# Reading an antibody interface on a HicA toxin, swap by swap

A proline is the most distinctive residue of this site, sitting in a loop between an arginine and a threonine, with strands and a helical patch nearby. It belongs to a bacterial HicA family toxin from a type II toxin-antitoxin system, and the binder was an antibody Fv.

Target sequence: MGRLGNVSGKRAVNAFKKLGYQIARQTGSHIILRHQNRPTLTIPNHKELAPGLLRAIISQAGLNVTDFIKNL

Starting Fv: VH: EVQLVESGGGVVQPGGSLRLSCAASGFTFSDYFMHWVRQAPGKGLEWVSVINDGGGFTYYADSVKGRFSISRDDSKNSLYLQMNSLRTEDTALYYCAKMDDLDIPSELSLAYYMDVWGQGTTVTVSS VL: QSVLTQPPSASGTPGQRVTISCSGSSSLIDVFGVNWYQQLPGTAPKLLIYSSSYRASGVPDRFSGSKSGTSASLAISGLQSEDEADYYCAAVLPLYRWVFGGGTKLTVL

Co-folded model of the target and the binder:
Amino acid sequence: MGRLGNVSGKRAVNAFKKLGYQIARQTGSHIILRHQNRPTLTIPNHKELAPGLLRAIISQAGLNVTDFIKNL
Amino acid sequence: EVQLVESGGGVVQPGGSLRLSCAASGFTFSDYFMHWVRQAPGKGLEWVSVINDGGGFTYYADSVKGRFSISRDDSKNSLYLQMNSLRTEDTALYYCAKMDDLDIPSELSLAYYMDVWGQGTTVTVSS
Amino acid sequence: QSVLTQPPSASGTPGQRVTISCSGSSSLIDVFGVNWYQQLPGTAPKLLIYSSSYRASGVPDRFSGSKSGTSASLAISGLQSEDEADYYCAAVLPLYRWVFGGGTKLTVL
Repeated sequence: MGRLGNVSGKRAVNAFKKLGYQIARQTGSHIILRHQNRPTLTIPNHKELAPGLLRAIISQAGLNVTDFIKNL
Repeated sequence: EVQLVESGGGVVQPGGSLRLSCAASGFTFSDYFMHWVRQAPGKGLEWVSVINDGGGFTYYADSVKGRFSISRDDSKNSLYLQMNSLRTEDTALYYCAKMDDLDIPSELSLAYYMDVWGQGTTVTVSS
Repeated sequence: QSVLTQPPSASGTPGQRVTISCSGSSSLIDVFGVNWYQQLPGTAPKLLIYSSSYRASGVPDRFSGSKSGTSASLAISGLQSEDEADYYCAAVLPLYRWVFGGGTKLTVL
């Protein structure tokens, strides 16, 4: 339920990759993820993402939090 | 200089079709989400559709789903809106808009905004 | 569908401070805030404020934005005749959809 704590940008990227995303490019501060039919995501490359931001990114992908957590 | 220029508007009867174009210049068009936003005469702004960078994701306002199709050709720096089964309530000035994002490190957050808009192209649907 | 509510009109005299409210609910407003757009007569919208309180490049500092709870506010201090325009708040929704407020027509008396 509140299990989006302590998720790094890299860990979030790995979870999104299991959900069909691929890294399209990386900048110093961001990782850009692309999907065949879901919107491109921008993931801040931080050691920890704020849970509210991560929840918002999951919703921008059209995913639910439960499915995302299964892939952490 | 970053520019967006819409074209292809005109007058059509209900049930007709139009294809709008938006020519982009001054930025790497292929890197950005693009939107269509319309404004009926004397009314406010209404979001119509989005396409992501690369074109693999599209989404539509409920009022136009199944009738409108957004597309892009990155080799031509062009965005398109195919409008079918037009209705009188589709009468509006149609803008294309570039969406950007920005890291806000002080808040550990992101911002999204439409930073560049075209001048619009007018679509009139009347019998 | 999400709705952003703005007063239909506002007015002030030159030099005064005017505020325009924007209220609505959406989970992403808590994270991404709202944007403010200015539309001068006969022109395209222009970005003024993003993420509720950050001024876009080139926007004078007499324009400011704030957020409190479910409301956002645009303030214009030192009101000038060229500020007469329509003002829209906007918010991003899931799947990169957008919603715009109904707009506020600002008259400078």

Nothing was measured here, and every structure and outcome came from computational prediction. Antibody residues carry H: or L: for the heavy or light chain and are numbered sequentially along each, while unprefixed residues are the target's. Each mutant was built on and compared with the working design, meaning the best one up to that point.

## 1. H:Asp103Tyr + L:Leu93Ile

H:Asp103 in CDR-H3 lay against His30, and L:Leu93 in CDR-L3 only grazed Gln60. The mutant outperformed the starting Fv in silico and became the working design.

H:Tyr103 reached Ser29 and Pro44 and hydrogen-bonded to His46, while L:Ile93 stayed marginal. Elsewhere, H:Leu110 picked up Ile57 and L:Tyr96 gained a backbone hydrogen bond to Gln60. The tyrosine's longer reach was the likelier cause, although neither swap was tested alone.

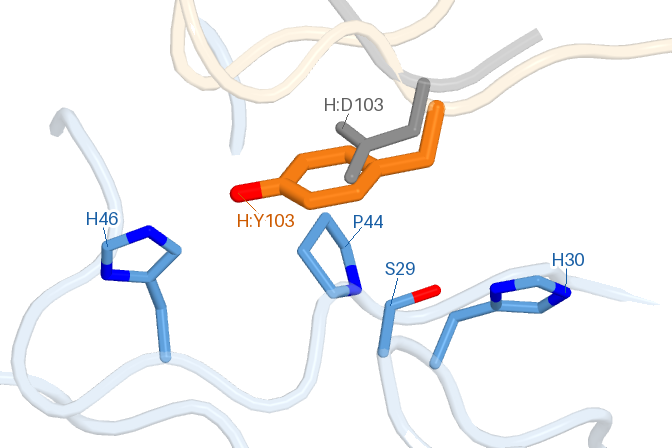
H:Asp103Tyr beside Ser29, His30, Pro44 and His46, with the old side chain gray, the new one orange and target residues blue. Each close-up shows one of several predicted models, with close polar atoms joined by dashes; the description keeps to bonds found in a majority of the models.

## 2. H:Phe33Tyr + H:Asn52Leu

H:Phe33 in CDR-H1 rested on Pro39 and Thr40, and H:Asn52 in CDR-H2 hydrogen-bonded to Thr40. Predicted binding was much weaker with this pair.

H:Tyr33 traded its packing for a hydrogen bond to the Thr40 backbone. H:Leu52 touched Pro39 but had no polar group to offer the threonine, and H:Asp53 stopped packing there too. Reversing the polar and nonpolar roles probably spoiled the fit around this loop.

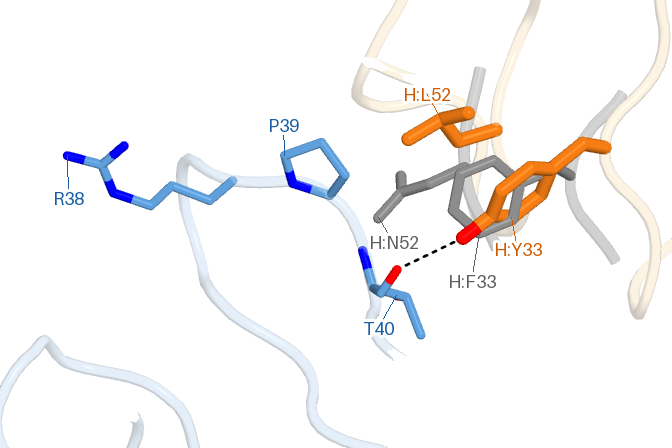
H:Phe33Tyr + H:Asn52Leu with Arg38, Pro39 and Thr40.

## 3. H:Phe33Asn + H:Leu108Tyr

H:Phe33 covered Pro39 and Thr40, while H:Leu108 in CDR-H3 leaned on His46. The result was a large predicted loss.

H:Asn33 hardly reached Thr40, whereas H:Tyr108 kept the His46 contact. Despite some new contacts elsewhere, H:Leu110 left Pro44, and L:Val31 and L:Phe32 left Leu53. Removing the ring from the proline was a plausible cause, but the bulkier H:Tyr108 may also have shifted the fit.

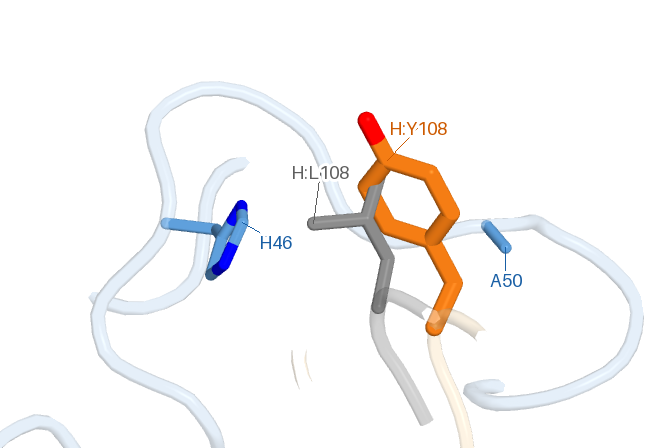
H:Leu108Tyr near His46 and Ala50.

## 4. H:Tyr103Phe + H:Leu110Trp

H:Tyr103 touched Ser29 and Pro44 and hydrogen-bonded to His46. H:Leu110, also in CDR-H3, nestled among Thr42, Pro44, Leu53 and Ile57. This mutant underperformed badly in silico.

The complex could not be placed reliably, leaving no new contacts to read. Tryptophan may have been too large for the leucine's space, and phenylalanine lacked the hydroxyl for His46.

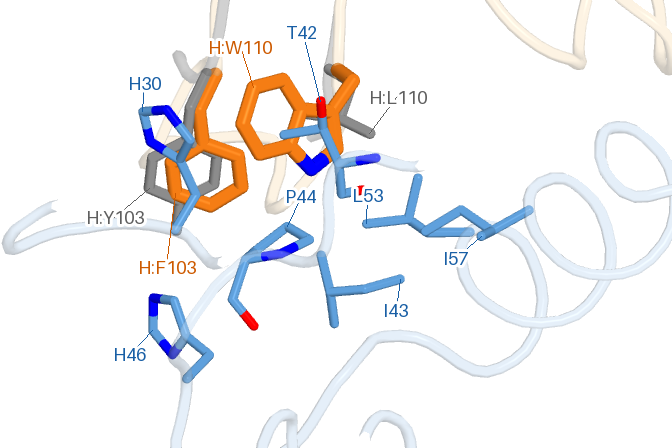
H:Tyr103Phe + H:Leu110Trp laid onto the earlier design's pose, with His30, Thr42, Ile43, Pro44, His46, Leu53 and Ile57.

## 5. H:Phe57Tyr + L:Leu95Gly

H:Phe57 in CDR-H2 lay along Arg38 and Pro39. L:Leu95 in CDR-L3 touched Gly62 and made a backbone hydrogen bond to Gln60. Together, the swaps were predicted to diminish binding sharply.

No trustworthy binding geometry emerged. Glycine removes a side chain and loosens the backbone, so it may have unsettled CDR-L3, a more drastic change than adding a hydroxyl to H:Phe57.

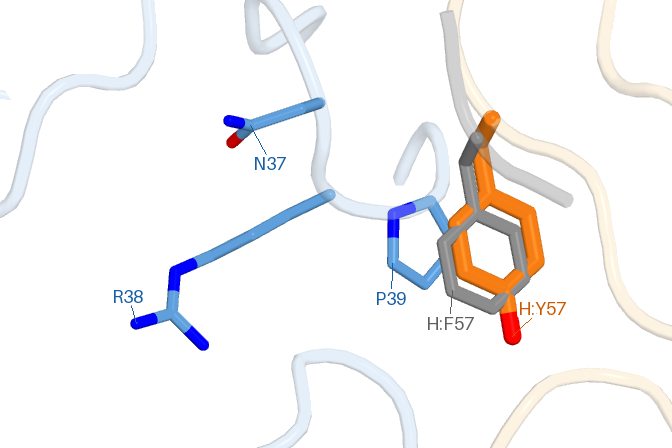
H:Phe57Tyr alongside Asn37, Arg38 and Pro39.

## 6. H:Asp53Ser

H:Asp53 in CDR-H2 formed a salt bridge with Arg34, and both packed against and hydrogen-bonded to Thr40. On its own, this swap produced a large predicted loss.

H:Ser53 merely brushed those residues, and L:Phe32 lost Leu53. Serine is shorter and uncharged, so the likely explanation was the loss of a carboxylate that could serve the arginine and threonine at once.

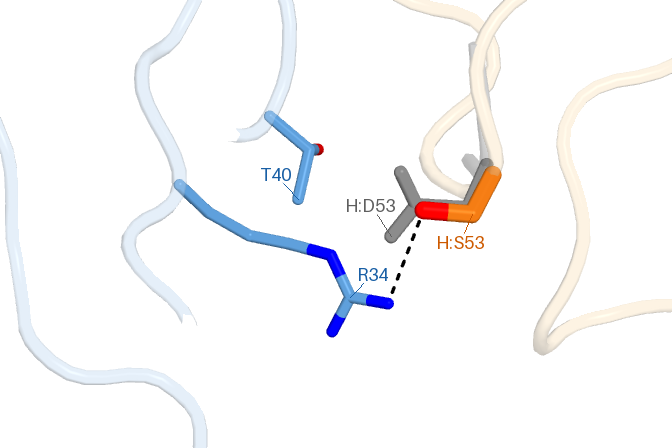
H:Asp53Ser next to Arg34 and Thr40.

## 7. L:Pro94Ser + L:Tyr96Gly

In CDR-L3, L:Pro94 sat against Ser59. L:Tyr96 contacted Pro39 and Gln60, hydrogen-bonded to the Thr40 backbone, and bonded to Gln60 through its own backbone. Predicted binding became far weaker.

The model gave no dependable arrangement of the complex. Losing a rigid proline and a bridging ring together could have cost the loop both its shape and much of its contact surface.

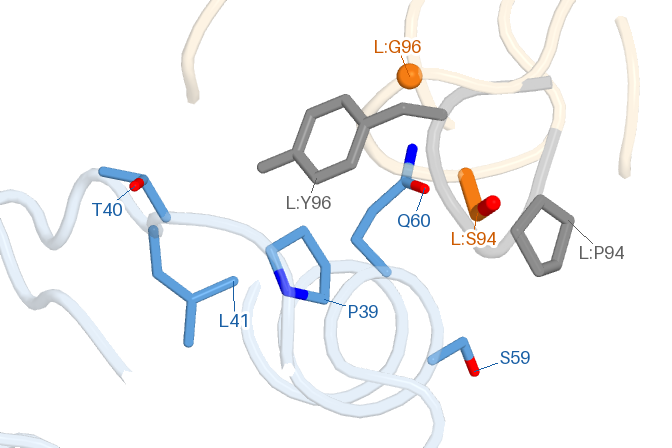
L:Pro94Ser + L:Tyr96Gly laid onto the earlier design's pose, with Pro39, Thr40, Leu41, Ser59 and Gln60.

## 8. L:Val31Thr + L:Pro94Arg

L:Val31 in CDR-L1 met the helical residues Leu53 and Ala56, and L:Pro94 met Ser59. In silico, the mutant underperformed by a wide margin.

L:Thr31 kept only Ala56, and L:Arg94 moved to Gly62, hydrogen-bonding to its backbone. Contacts with Leu53, Pro44 and His46 also disappeared elsewhere in the Fv. The new polar bond apparently could not make up for the lost packing.

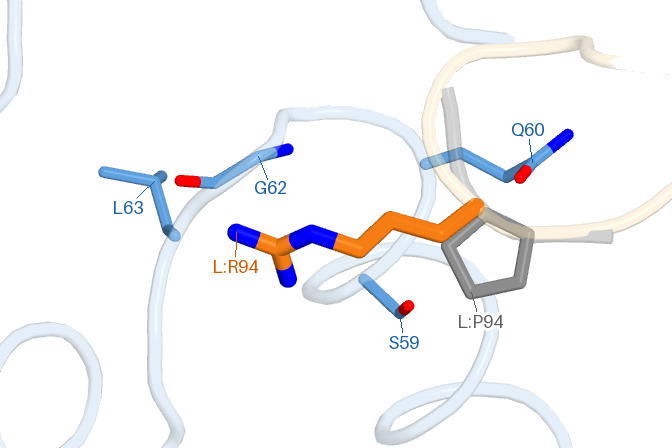
L:Pro94Arg near Ser59, Gln60, Gly62 and Leu63.

## 9. H:Leu108Val + H:Leu110Val

H:Leu108 touched His46, and H:Leu110 touched Thr42, Pro44, Leu53 and Ile57. Predicted binding was essentially unchanged, so the leucines stayed.

H:Val108 reached both Pro44 and His46, H:Val110 kept Thr42 and Pro44 but lost the helix, and H:Tyr103 gained His30. Smaller aliphatic side chains seemed acceptable here, perhaps because the gains and losses balanced.

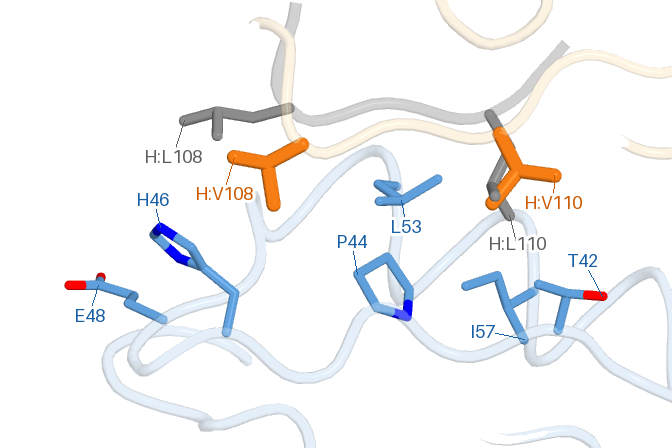
H:Leu108Val + H:Leu110Val with Thr42, Pro44, His46, Glu48, Leu53 and Ile57.

## 10. H:Gly54Asn + H:Asp101Tyr

H:Gly54 in CDR-H2 had no steady target contact, and H:Asp101 in CDR-H3 hydrogen-bonded to Thr42. The pair was predicted to boost binding, and both swaps entered the working design.

H:Asn54 lay against Arg34 and hydrogen-bonded to the His35 backbone. H:Tyr101 spread over the strand residues His30, Ile32 and Thr42, with a hydrogen bond to His30. H:Asn52 also gained Pro39 and a bond to the Thr40 backbone. Both swaps covered additional surface, so either could have contributed.

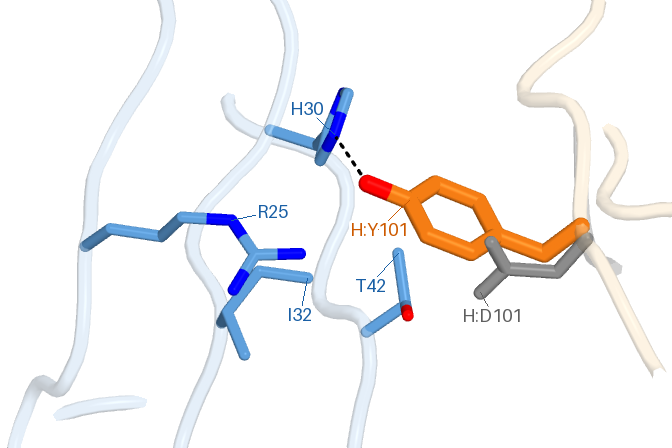
H:Asp101Tyr with Arg25, His30, Ile32 and Thr42.

## 11. L:Val31Trp + L:Ile93Tyr

L:Val31 rested on Leu53 and Ala56, while L:Ile93 was only just in reach of Gln60. A large predicted loss followed.

L:Trp31 contacted Ser59 instead of the valine's partners, and L:Tyr93 remained peripheral. On the heavy chain, H:Tyr103 lost Ser29 and H:Leu110 lost Pro44. The helical patch may suit a compact hydrophobe, though the extra bulk at L:93 could also have mattered.

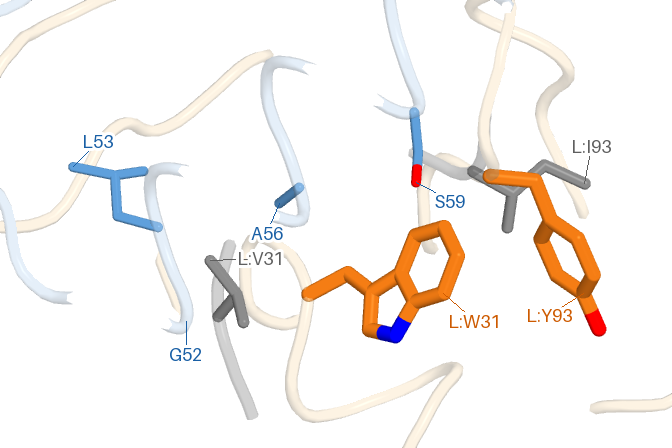
L:Val31Trp + L:Ile93Tyr near Gly52, Leu53, Ala56 and Ser59.

## 12. H:Ser109Glu + L:Tyr96Arg

H:Ser109 in CDR-H3 skimmed Leu53, and L:Tyr96 linked Pro39, Thr40 and Gln60. These swaps were predicted to diminish binding severely.

The prediction did not settle on a credible complex. Each swap introduced a charge near nonpolar surface, glutamate by Leu53 and arginine by Pro39, and either might have been costly to bury.

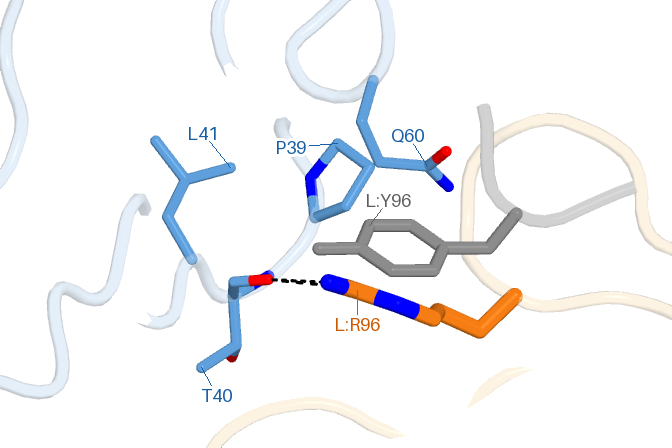
L:Tyr96Arg with Pro39, Thr40, Leu41 and Gln60.

## 13. L:Tyr96Phe

L:Tyr96 packed against Pro39 and Gln60, with hydrogen bonds to the Thr40 backbone and, from its own backbone, to Gln60. Predicted binding was stronger, and the swap was carried forward.

L:Phe96 kept everything except the bond to Thr40, so the contacts alone did not explain the gain. Possibly the hydroxyl cost more to bury than its bond repaid. Together with the glycine and arginine mutants, this suggested that the ring was the useful part.

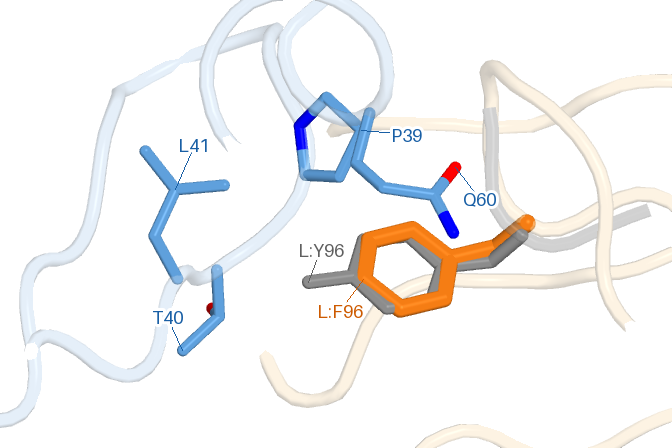
L:Tyr96Phe with Pro39, Thr40, Leu41 and Gln60.

## 14. H:Phe57Tyr + H:Tyr101Thr

H:Phe57 lay along Asn37, Arg38 and Pro39. H:Tyr101 covered His30, Ile32 and Thr42 and hydrogen-bonded to His30. The mutant performed about level in silico and was not adopted.

H:Tyr57 kept the same partners, while H:Thr101 retained only Thr42. Unless the effects canceled, the ring at H:101 was dispensable. The apparent tolerance of H:Tyr57 also pointed to L:Leu95Gly as the likelier problem in mutant 5.

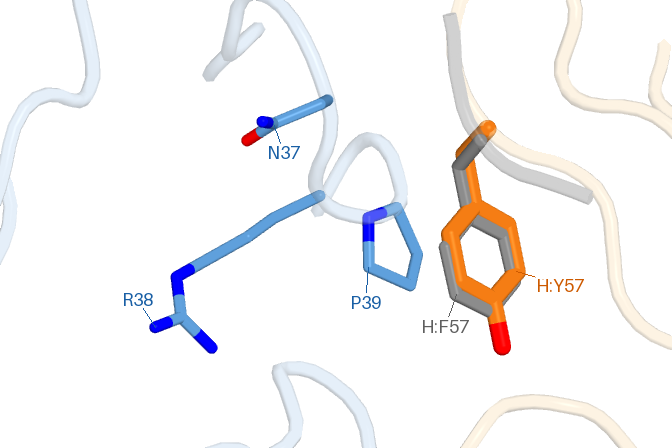
H:Phe57Tyr against Asn37, Arg38 and Pro39.

## 15. H:Asp53Ser + H:Phe57Tyr

H:Asp53 engaged Arg34 through a salt bridge and Thr40 through a hydrogen bond, and H:Phe57 lined Asn37 through Pro39. This combination underperformed the working design in silico.

H:Tyr57 again preserved its contacts, but H:Ser53 lost Arg34 and scarcely met Thr40. A new hydrogen bond from H:Tyr101 to Arg25 did not rescue the mutant. As in mutant 6, the missing carboxylate was the probable cause.

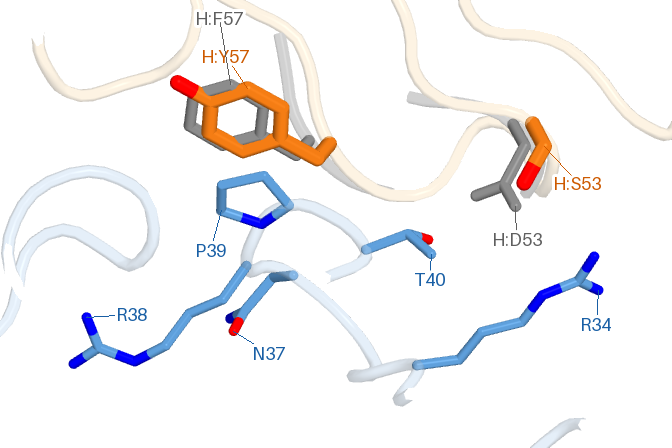
H:Asp53Ser + H:Phe57Tyr with Arg34, Asn37, Arg38, Pro39 and Thr40.

## 16. H:Tyr103His + H:Leu110Asn

At this stage H:Tyr103 touched Ser29 and Pro44, and H:Leu110 touched Thr42. Predicted binding was much weaker after the swaps.

H:His103 kept Pro44 and hydrogen-bonded to His46 but lost Ser29. H:Asn110 bonded to the Thr42 backbone, and H:Tyr101 lost Ile32. Since valine had been tolerated at H:110, asparagine's polarity was a reasonable suspect, although the histidine could have shared the blame.

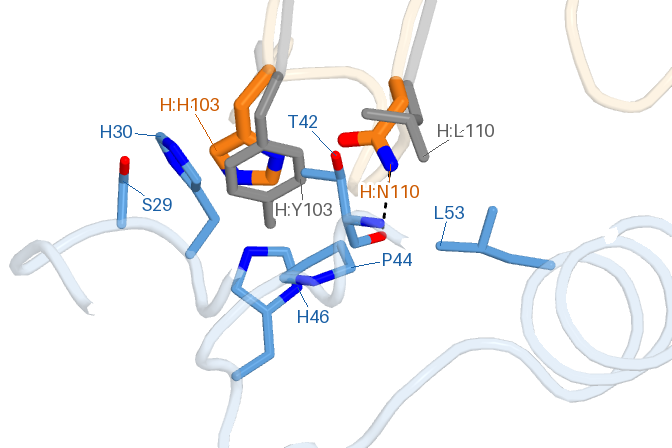
H:Tyr103His + H:Leu110Asn with Ser29, His30, Thr42, Pro44, His46 and Leu53.

## What the target wants from a binder

The best design overall was mutant 13, carrying H:Gly54Asn + H:Asp101Tyr + H:Asp103Tyr + L:Leu93Ile + L:Tyr96Phe. It far outperformed the starting Fv in silico, with a confidently modelled interface.

Final Fv: VH: EVQLVESGGGVVQPGGSLRLSCAASGFTFSDYFMHWVRQAPGKGLEWVSVINDNGGFTYYADSVKGRFSISRDDSKNSLYLQMNSLRTEDTALYYCAKMDYLYIPSELSLAYYMDVWGQGTTVTVSS VL: QSVLTQPPSASGTPGQRVTISCSGSSSLIDVFGVNWYQQLPGTAPKLLIYSSSYRASGVPDRFSGSKSGTSASLAISGLQSEDEADYYCAAVIPLFRWVFGGGTKLTVL

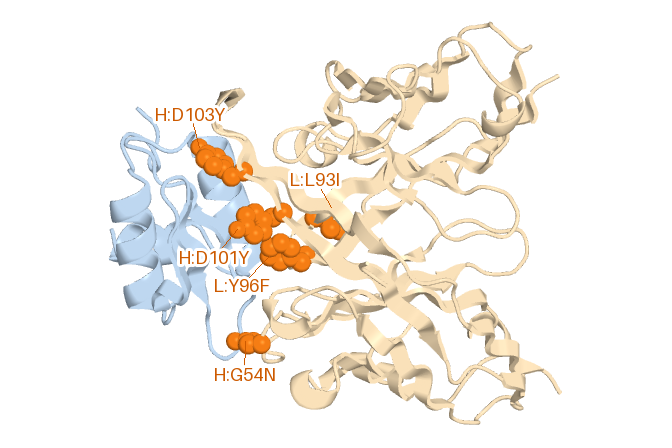
The whole final complex, with the target pale blue, the binder pale orange and side chains that differ from the start as orange spheres.

The predictions favored aromatic rings around Pro39: phenylalanine at H:33 and L:96, and phenylalanine or tyrosine at H:57. Beside them, Arg34 and Thr40 called for the carboxylate of H:Asp53, with H:Asn52 supplying further hydrogen bonds to Thr40 and H:Asn54 reaching the His35 backbone.

Toward Ser29, Pro44 and His46, the favored arrangement was tyrosine at H:103 with leucine or valine at H:108 and H:110. H:101 appeared to accept tyrosine or threonine. Along the helix and Gly62, the best designs kept a compact L:Val31 beside L:Phe32, plus L:Pro94 and L:Leu95.

The clearest thing to avoid was serine at H:53. Evidence from paired swaps also argued against glycine in CDR-L3, tryptophan at L:31 or H:110, and polar or charged groups on nonpolar patches. The predictions did not reliably reward extra hydrogen bonds, especially when these came at the expense of packing.